# Mutating an antibody Fv against a HicB-like antitoxin

The starting design was an antibody Fv modeled against a HicB-like antitoxin domain-containing protein from Candidatus Curtissbacteria. All structures and binding outcomes here were computed, not measured.

Target: MKFVSDQYTFRVIFESDEGGYHAYVPVLVGCHTWGKTLEEVRENIREAIKSHVGSLIKDGQKVPAEIGFEGLEIFSANELQSPRA

Starting design: VH: QVHLVQSGSELKKPGASVKVSCKASGYPLKFLPVKWVRQAPGQGLEWMGWILGSSGEPAYAQGFTGRFVFSLDTSVDTAFLEISSLKTEDTGIYYCATPSYGPDPEDPGVYSSMGVWGRGTLVTVSS VL: QSVLTQPPSASGTPGQSVNISCSGSSSNPLDDDVYWYQQLPGTAPKLLIYRNNKRPSGVPDRFSGSKSDTSASLAISGLRSEDEADYYCATWDDSLDRRLFGGGTKLTVL

Structure prediction before any mutation:
């Protein structure tokens, strides 16, 4: 049994690169792709994840699972101002 | 690790065509851009453009928008450069290159946009 | 048209240090990361420095890169005869949507 959960979450990092975007998956070392638009690279990385996971299974390896969450907290500049004394 | 293997040297006459191949191994070509660089004898490196493996969409630098065609066959992980109506000034070494994605667990984002190069294909055009 | 400028040649003796410069122009002031490639005679270019100052695995730490607002530099310390090669800087140009290479620097180790 290579899967240990019904659902897997993979954190994906997107970076600007040469007029488009590079994407990679930190817990799937070596899982990378590129796309001209964010929409394209999001589609490409989903396929790259499936391919990478398929190779792990074929080689008899476990599929890594993320065990935490990440969030983005958005602040306006006004919210970051020091209170008046 | 991705590796790029290019086809062998070509000797052509002006007006002929040539098709250079660049076969990727170690990672599926459909997830990679393939970049093409020319080097004329005794000269520096010249950017030709690239093709995206996922879409097959090429982008050509100015000066390479006519007789030069990038293409792919992802079923055999191979990119191609075809040059038609060859001229003597097309003589040079043609390199393919792709990003290097280092498999470093401590830094999984290691990325260099042209870290992997083929050994080059010499195309000689002489009458 | 944007051009990256390198000195056409550089030289040093074994054990010395050399610097190879790479300058942008008014149309490309090196806003993006700079890459360095080494091309030994008769071989394909090899990535030496990526993202201004990072070394790929297998590149000795005597090779180092730096970047300022409008220029970049490749430093080679402890020169060896096998360092005799052509060296190219490169960067991406967003306005032209293409990669630019410098003209190359031929390093001679005397």
């Amino acid at each position: 049994m290579k899967f240990v959960s019904d659902q897997y979450t993979f954190r994906v990092i997107f970076e600007s690169d040469e007029g488009g975007y590079h994407a990679y998956v930190p817990v799937l070392v070596g899982c990378h792709t590129w796309g001209k638009t964010l929409e394209e690279v999001r589609e490409n990385i989903r396929e790259a994840i499936k391919s990478h996971v398929g190779s792990l299974i074929k080689d008899g390896q476990k599929v890594p699972a993320e065990i935490g969450f990440e969030g983005l907290e958005i602040f306006s500049a006004n919210e970051l101002q020091s209170p008046r004394a | 690790q991705v590796h790029l293997v290019q086809s062998g040297s070509e000797l052509k006459k002006p007006g002929a065509s040539v098709k250079v191949s660049c076969k990727a191994s170690g990672y599926p070509l459909k997830f990679l851009p393939v970049k093409w660089v020319r080097q004329a004898p005794g000269q520096g490196l010249e950017w030709m453009g690239w093709i995206l493996g996922s879409s097959g969409e090429p982008a050509y630098a100015q000066g390479f928008t006519g007789r030069f065609v990038f293409s792919l066959d992802t079923s055999v992980d191979t990119a191609f450069l075809e040059i038609s109506s060859l001229k003597t000034e097309d003589t040079g070494i043609y390199y393919c290159a792709t990003p290097s994605y280092g498999p470093d667990p401590e830094d999984p984002g290691v990325y260099s946009s042209m870290g992997v190069w083929g050994r080059g294909t010499l195309v000689t055009v002489s009458s | 048209q944007s051009v990256l400028t390198q000195p056409p040649s550089a030289s040093g003796t074994p054990g010395q240090s050399v610097n190879i410069s790479c300058s942008g122009s008014s149309s490309n002031p090196l806003d993006d990361d700079v890459y360095w490639y080494q091309q030994l005679p008769g071989t394909a270019p090899k990535l030496l420095i990526y993202r201004n100052n990072k070394r790929p695995s297998g590149v000795p730490d005597r090779f180092s890169g730096s970047k300022s607002d409008t220029s970049a530099s490749l430093a080679i310390s402890g020169l060896r005869s096998e360092d005799e090669a052509d060296y190219y800087c490169a960067t991406w140009d967003d306005s032209l949507d293409r990669r630019l290479f410098g003209g190359g620097t031929k390093l001679t180790v005397l």

Numbering runs sequentially along each chain. HC and LC mark the binder's heavy and light chains; residues without either label belong to the target.

HC CDR1 and CDR2 lay along the strand from His32 to Trp34 and reached a helix, where HC Phe31 packed against Glu47, Ala48 and Ser51. HC CDR3 touched Asp17, His22, Pro26 and His32. Salt bridges joined HC Lys35 and LC Arg99 to Glu18, LC Arg51 to Glu15, and LC Asp97 to Lys36. Each mutant was compared with the working design, the best one up to that point.

## HC Pro28 to Ser, Lys35 to Asn and Tyr101 to Leu

HC Pro28 grazed Ser51, HC Lys35 paired with Glu18, and HC Tyr101 packed against His22 and His32. Replacing all three was predicted to impair binding severely. No reliable pose emerged. Losing a salt bridge and an aromatic ring together may have been too much, but the effects could not be separated.

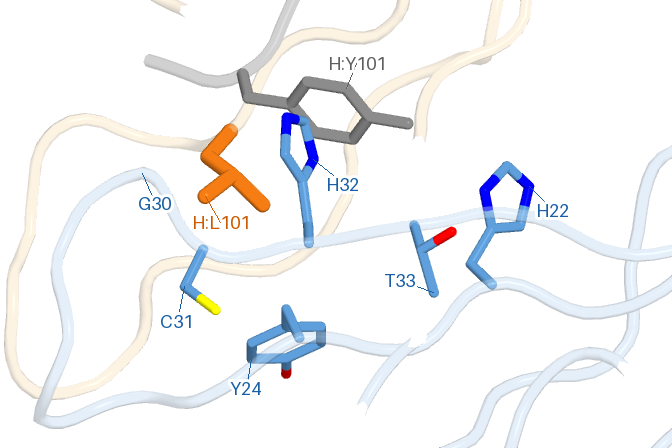
HC Tyr101 to Leu, with the old side chain gray, the new one orange, and target residues including His22 and His32 blue. Only one of the repeated predictions is pictured each time, with dashes for its possible hydrogen bonds; the text counts only contacts that most of the models share.

## HC Leu52 to Gly, Glu106 to Tyr and Gly109 to Ser

HC Leu52 rested on Trp34, HC Glu106 had no lasting contact, and HC Gly109 brushed Tyr24. This mutant was computed to be unfavorable. HC Gly52 only skimmed Glu40, and neither CDR3 replacement engaged the target. Uncovering the Trp34 ring was one plausible cost.

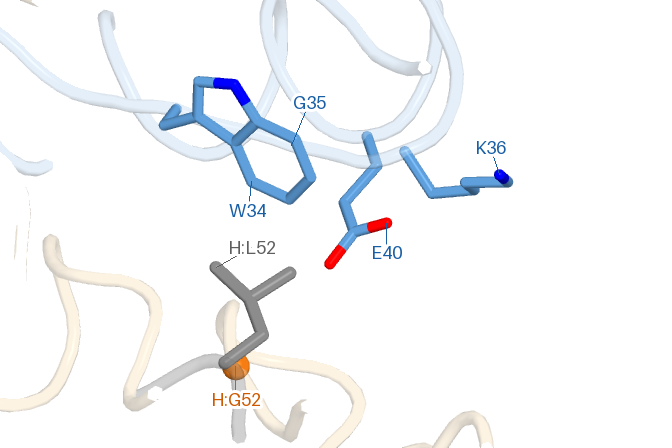
HC Leu52 to Gly near Trp34 and Glu40.

## HC Pro33 to Trp, Lys35 to Asn and Pro108 to Ile

The two prolines, HC Pro33 and HC Pro108, packed against Trp34 and Pro26 respectively, while HC Lys35 bridged to Glu18. The combination was computed to be strongly unfavorable and could not be placed with confidence. Both mutants carrying HC Asn35 had now fared this way, casting suspicion on the lost charge without isolating it.

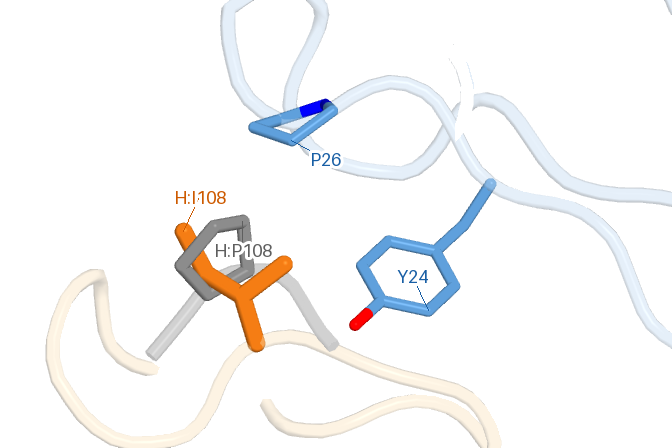
HC Pro108 to Ile near Tyr24 and Pro26.

## LC Arg99 to Lys

LC Arg99, in CDR3, formed a salt bridge with Glu18. Lysine was predicted to improve binding, and this mutant became the working design. LC Lys99 kept the bridge and also packed against Glu18, suggesting that its slimmer tip fitted better than arginine's broad guanidinium group.

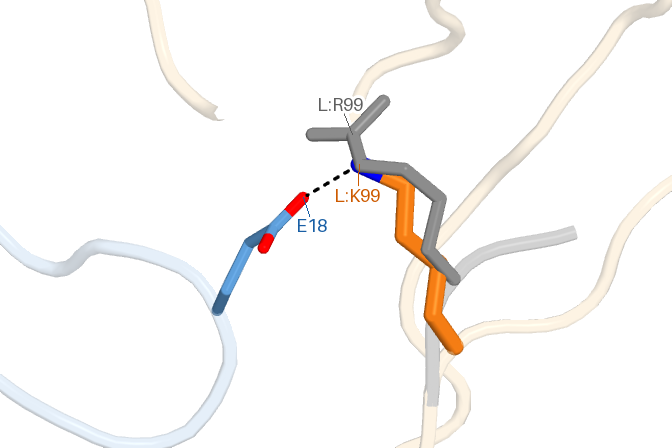
LC Arg99 to Lys beside Glu18.

## HC Tyr27 to Ser, HC Ser54 to Lys and LC Arg51 to His

HC Tyr27 packed on His32 and hydrogen-bonded to its backbone, HC Ser54 hydrogen-bonded to Asn44, and LC Arg51 paired with Glu15. Together the mutations were predicted to impair binding. HC Lys54 formed salt bridges with Glu43 and Glu47, but HC Ser27 and LC His51 fell out of contact. The new bridges apparently did not repay the losses.

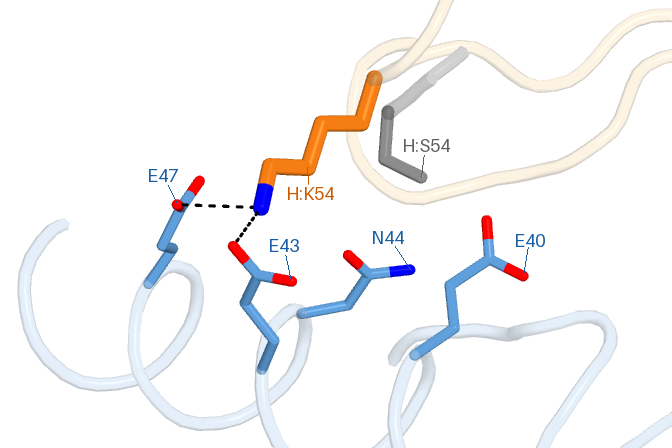
HC Ser54 to Lys near Glu43, Asn44 and Glu47.

## HC Tyr27 to Glu

Here HC Tyr27, with its two kinds of contact to His32, was replaced alone. Predicted binding was essentially unchanged. HC Glu27 made no steady contact, so the tyrosine seemed to have contributed little.

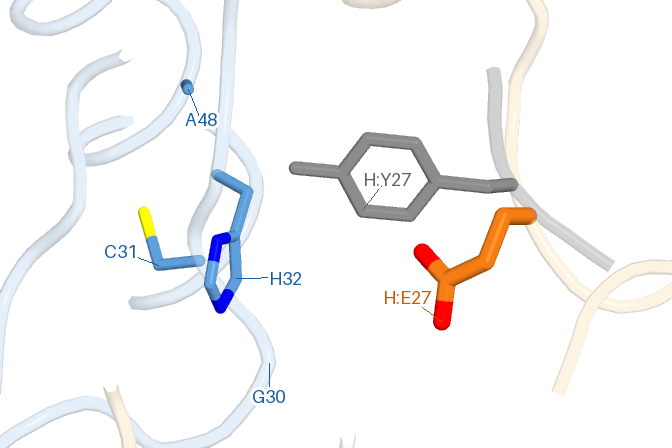
HC Tyr27 to Glu near Cys31 and His32.

## HC Tyr27 to Gln

The same tyrosine beside His32 was next exchanged for a neutral amide. The mutation was computed to be neutral. HC Gln27 also disengaged, while HC Phe31 gained a backbone hydrogen bond to Trp34 and HC Leu32 packed on Thr33, possibly compensating. The working design kept its tyrosine.

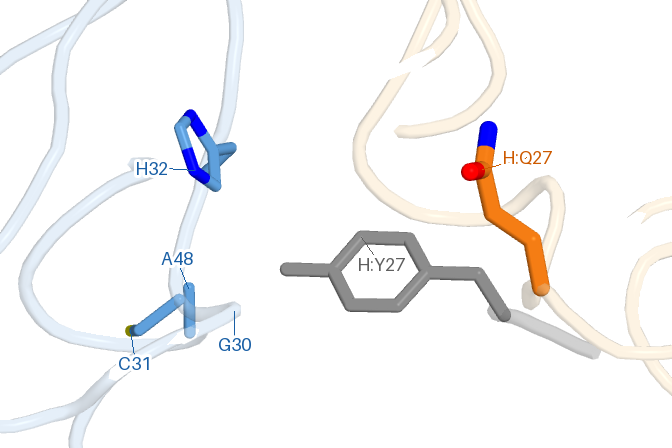
HC Tyr27 to Gln near Cys31 and His32.

## LC Arg98 to Glu

LC Arg98, in CDR3, had no persistent contact with the target. Reversing its charge left predicted binding about the same. The glutamate made no contact either, and was probably too distant for its charge to matter.

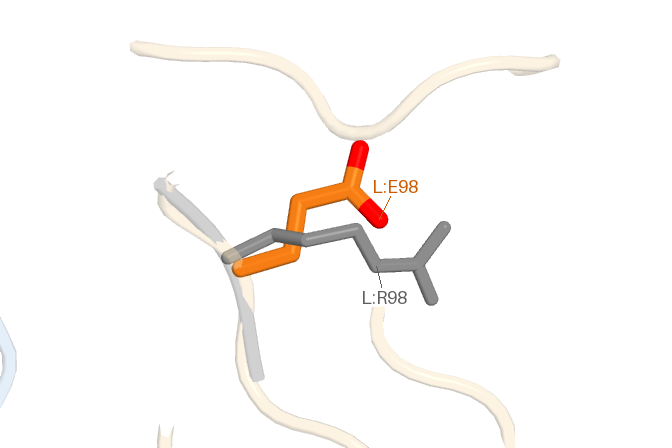
LC Arg98 to Glu, with no target residue close enough to draw.

## HC Pro33 to Ile, Pro99 to Ile and Glu106 to Tyr

HC Pro33 lay against Trp34, whereas HC Pro99 and HC Glu106, both in CDR3, made no steady contact. The triple mutant was computed to be favorable and became the working design.

HC Ile33 still packed on Trp34, HC Ile99 reached His32 and Thr33, and HC Tyr106 stayed clear. HC Tyr101 gained contacts with Val29 and Gly30, although HC Trp50 left Trp34 and HC Tyr111 left Asp17. Added nonpolar packing along the strand was a likely benefit, though this mutant alone could not apportion credit.

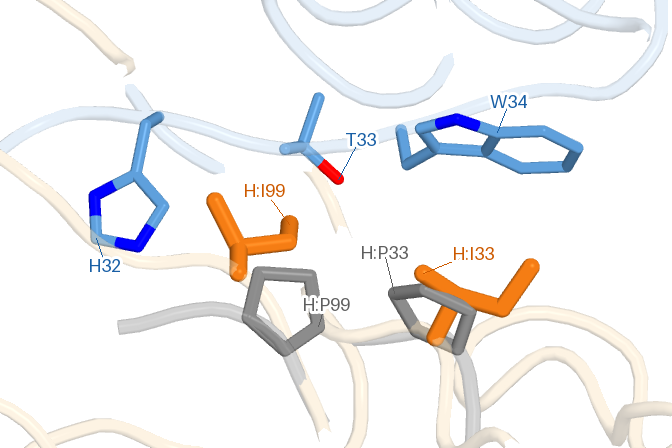
HC Pro99 to Ile and Pro33 to Ile beside His32, Thr33 and Trp34.

## HC Gly109 to Ser

HC Gly109 lightly touched Tyr24. On its own, serine was predicted to impair binding. It made no lasting contact, and its neighbors let go: HC Pro108 of Pro26, and HC Val110 of His22 and Tyr24. Glycine probably permitted a loop shape that seated both.

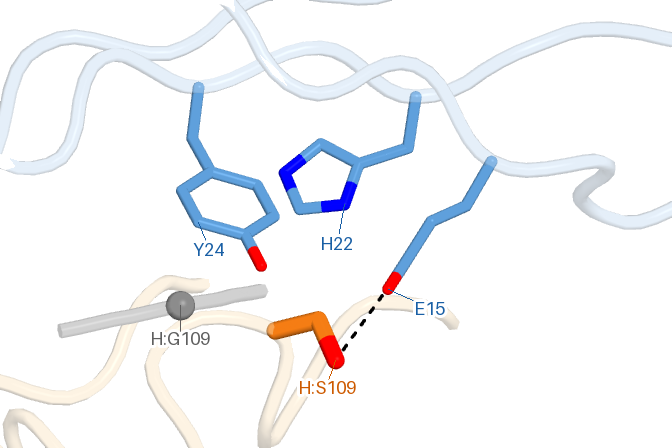
HC Gly109 to Ser near His22 and Tyr24.

## HC Tyr27 to Gln, Gly102 to Thr and Ser113 to Gly

HC Tyr27 still contacted His32, and HC Gly102 had no steady partner. HC Ser113 by now made two hydrogen bonds to Asp17, one through its own backbone. These mutations were predicted to improve binding, and all three entered the working design.

This time HC Gln27 preserved both His32 contacts. HC Thr102 made none, and HC Gly113 kept only the backbone bond. HC Tyr101 traded its hydrogen bond to Gly30 for bonds to the backbones of Val25 and Pro26. Since the glutamine alone had been neutral earlier, a resettling of CDR3 may have supplied the gain.

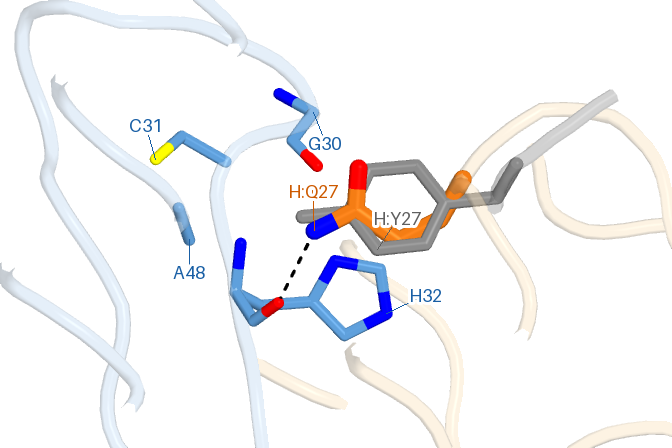
HC Tyr27 to Gln beside Gly30, Cys31 and His32.

## HC Ile99 to Pro

HC Ile99 now packed against His32 and Trp34. Restoring the original proline was computed to be strongly unfavorable. HC Pro99 touched only Trp34, and HC Tyr101 lost its bonds to Val25 and Pro26. This single mutation showed that isoleucine mattered in the model, probably by spanning both rings and supporting the loop.

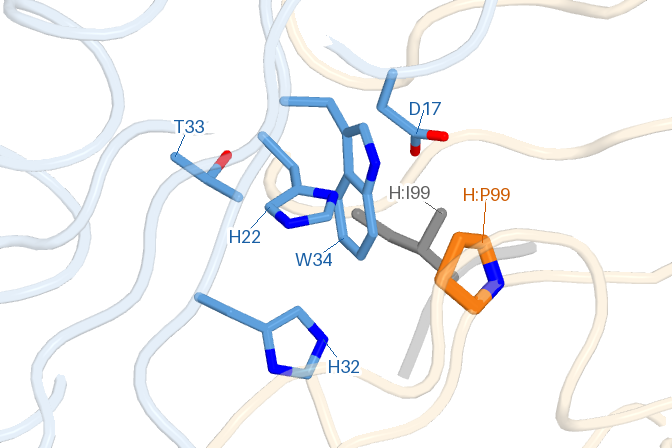
HC Ile99 to Pro near His32 and Trp34.

## HC Leu32 to Arg, Ile99 to Val and Gly113 to Ala

HC Leu32 grazed His32, HC Ile99 packed on His32 and Trp34, and HC Gly113 bonded to Asp17 through its backbone. The mutant was predicted to impair binding greatly. HC Arg32 hydrogen-bonded to His32, but HC Val99 only brushed Asp17 and His32, and both HC Ala113 and HC Gln27 lost contact. Valine may have been too short or alanine too bulky.

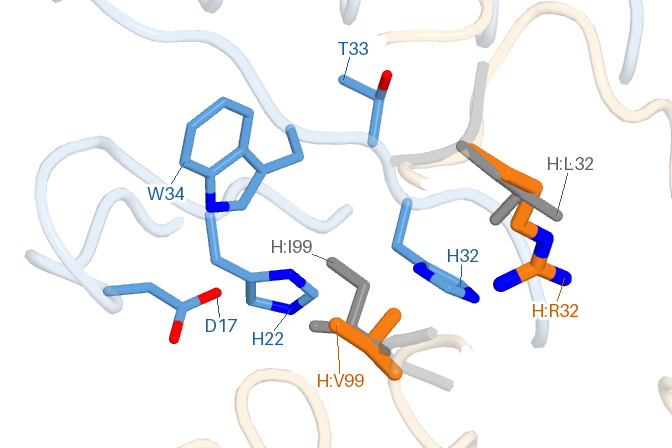
HC Ile99 to Val and Leu32 to Arg near Asp17, His32 and Trp34.

## HC Gly113 to Arg

HC Gly113, with its backbone bond to Asp17, was replaced by a long, positive residue. The computed effect was highly unfavorable. HC Arg113 did form a salt bridge with Asp17, but HC Ile99 came off His32 and Trp34, and HC Tyr101 lost its bond to Val25. The added bulk seemed to displace more valuable contacts.

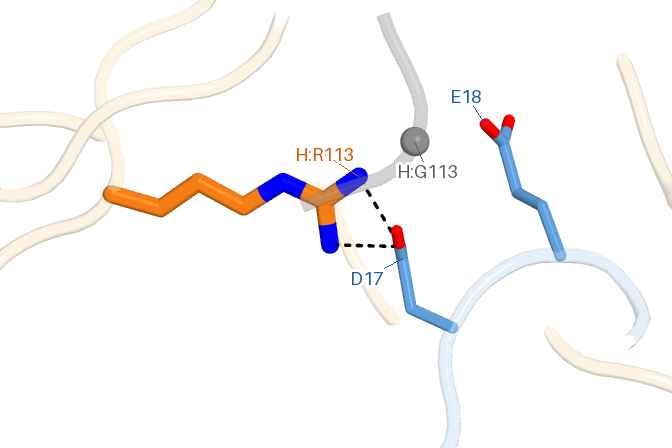
HC Gly113 to Arg near Asp17 and Glu18, with the old binder laid onto the new pose.

## HC Leu52 to Pro, HC Ser54 to Met and LC Tyr35 to Lys

HC Leu52 covered Trp34, HC Ser54 hydrogen-bonded to Asn44, and LC Tyr35, in CDR1, skimmed Asp17 and Glu18. This set was predicted to impair binding sharply. HC Pro52 still touched Trp34, HC Met54 packed on Asn44 without the hydrogen bond, and LC Lys35 bridged to Asp17 and Glu18. HC Trp50 left Lys36 and HC Tyr101 left Val25, suggesting a shifted fit that could not be traced to one mutation.

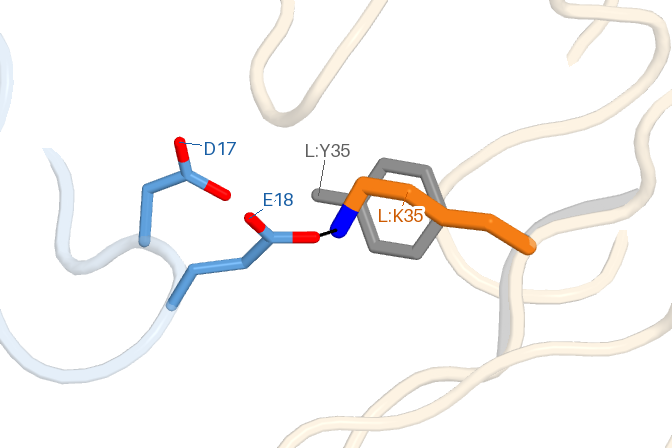
LC Tyr35 to Lys beside Asp17 and Glu18.

## HC Tyr101 to Ser

HC Tyr101 packed against Tyr24, Val25 and the stretch from Val29 to His32, and hydrogen-bonded to Val25, Pro26 and His32. Serine was computed to be roughly neutral and was not adopted. HC Ser101 packed only on Gly30 and His32, while HC Pro108 gained Tyr24. The contacts did not explain why losing so much cost so little.

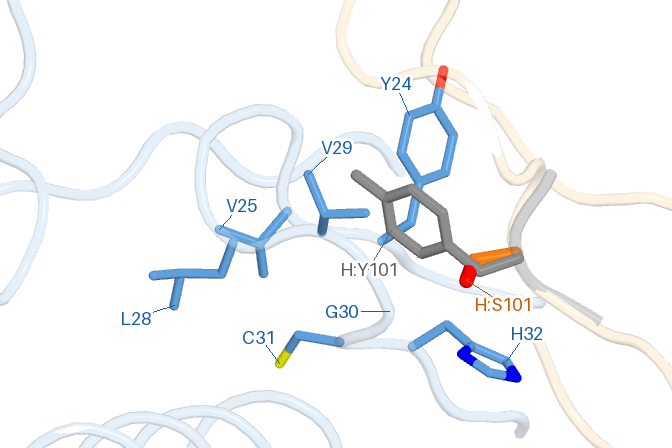
HC Tyr101 to Ser near Tyr24, Val25, Gly30 and His32.

## The final design

The best design carried LC Arg99 to Lys together with HC Tyr27 to Gln, Pro33 to Ile, Pro99 to Ile, Gly102 to Thr, Glu106 to Tyr and Ser113 to Gly. It was predicted to bind far better than the starting design, with a confidently modeled interface.

Final design: VH: QVHLVQSGSELKKPGASVKVSCKASGQPLKFLIVKWVRQAPGQGLEWMGWILGSSGEPAYAQGFTGRFVFSLDTSVDTAFLEISSLKTEDTGIYYCATISYTPDPYDPGVYSGMGVWGRGTLVTVSS VL: QSVLTQPPSASGTPGQSVNISCSGSSSNPLDDDVYWYQQLPGTAPKLLIYRNNKRPSGVPDRFSGSKSDTSASLAISGLRSEDEADYYCATWDDSLDRKLFGGGTKLTVL

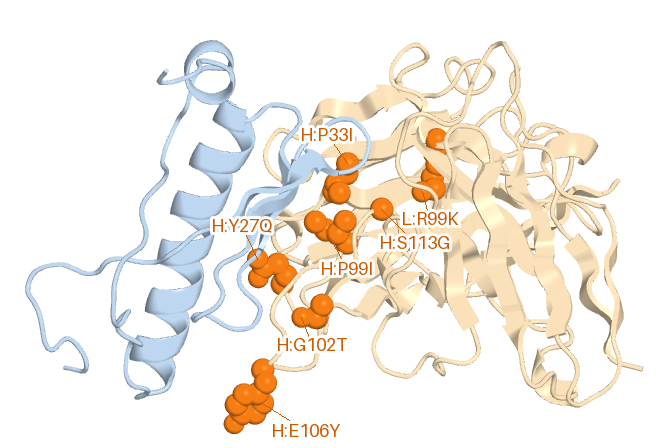
The final complex, with the target pale blue, the binder pale orange and side chains that differ from the start as orange spheres.

## What the target wants from a binder

The predictions favored nonpolar packing on His32 and Trp34, most clearly from isoleucine at HC 99, with HC Ile33 and HC Leu52 alongside. At Glu18 they favored positive partners: lysine over arginine at LC 99 and, less certainly, lysine at HC 35. HC Phe31 and HC Ser54 against the helix, and LC Asp97 against Lys36, persisted but were never tested singly.

In HC CDR3, the models favored glycine at 109 and a small residue at 113. They tolerated variation at HC 27 and LC 98, and even serine at HC 101. They argued against proline at HC 99, serine at HC 109 and arginine at HC 113, and against adding salt bridges at the expense of existing packing.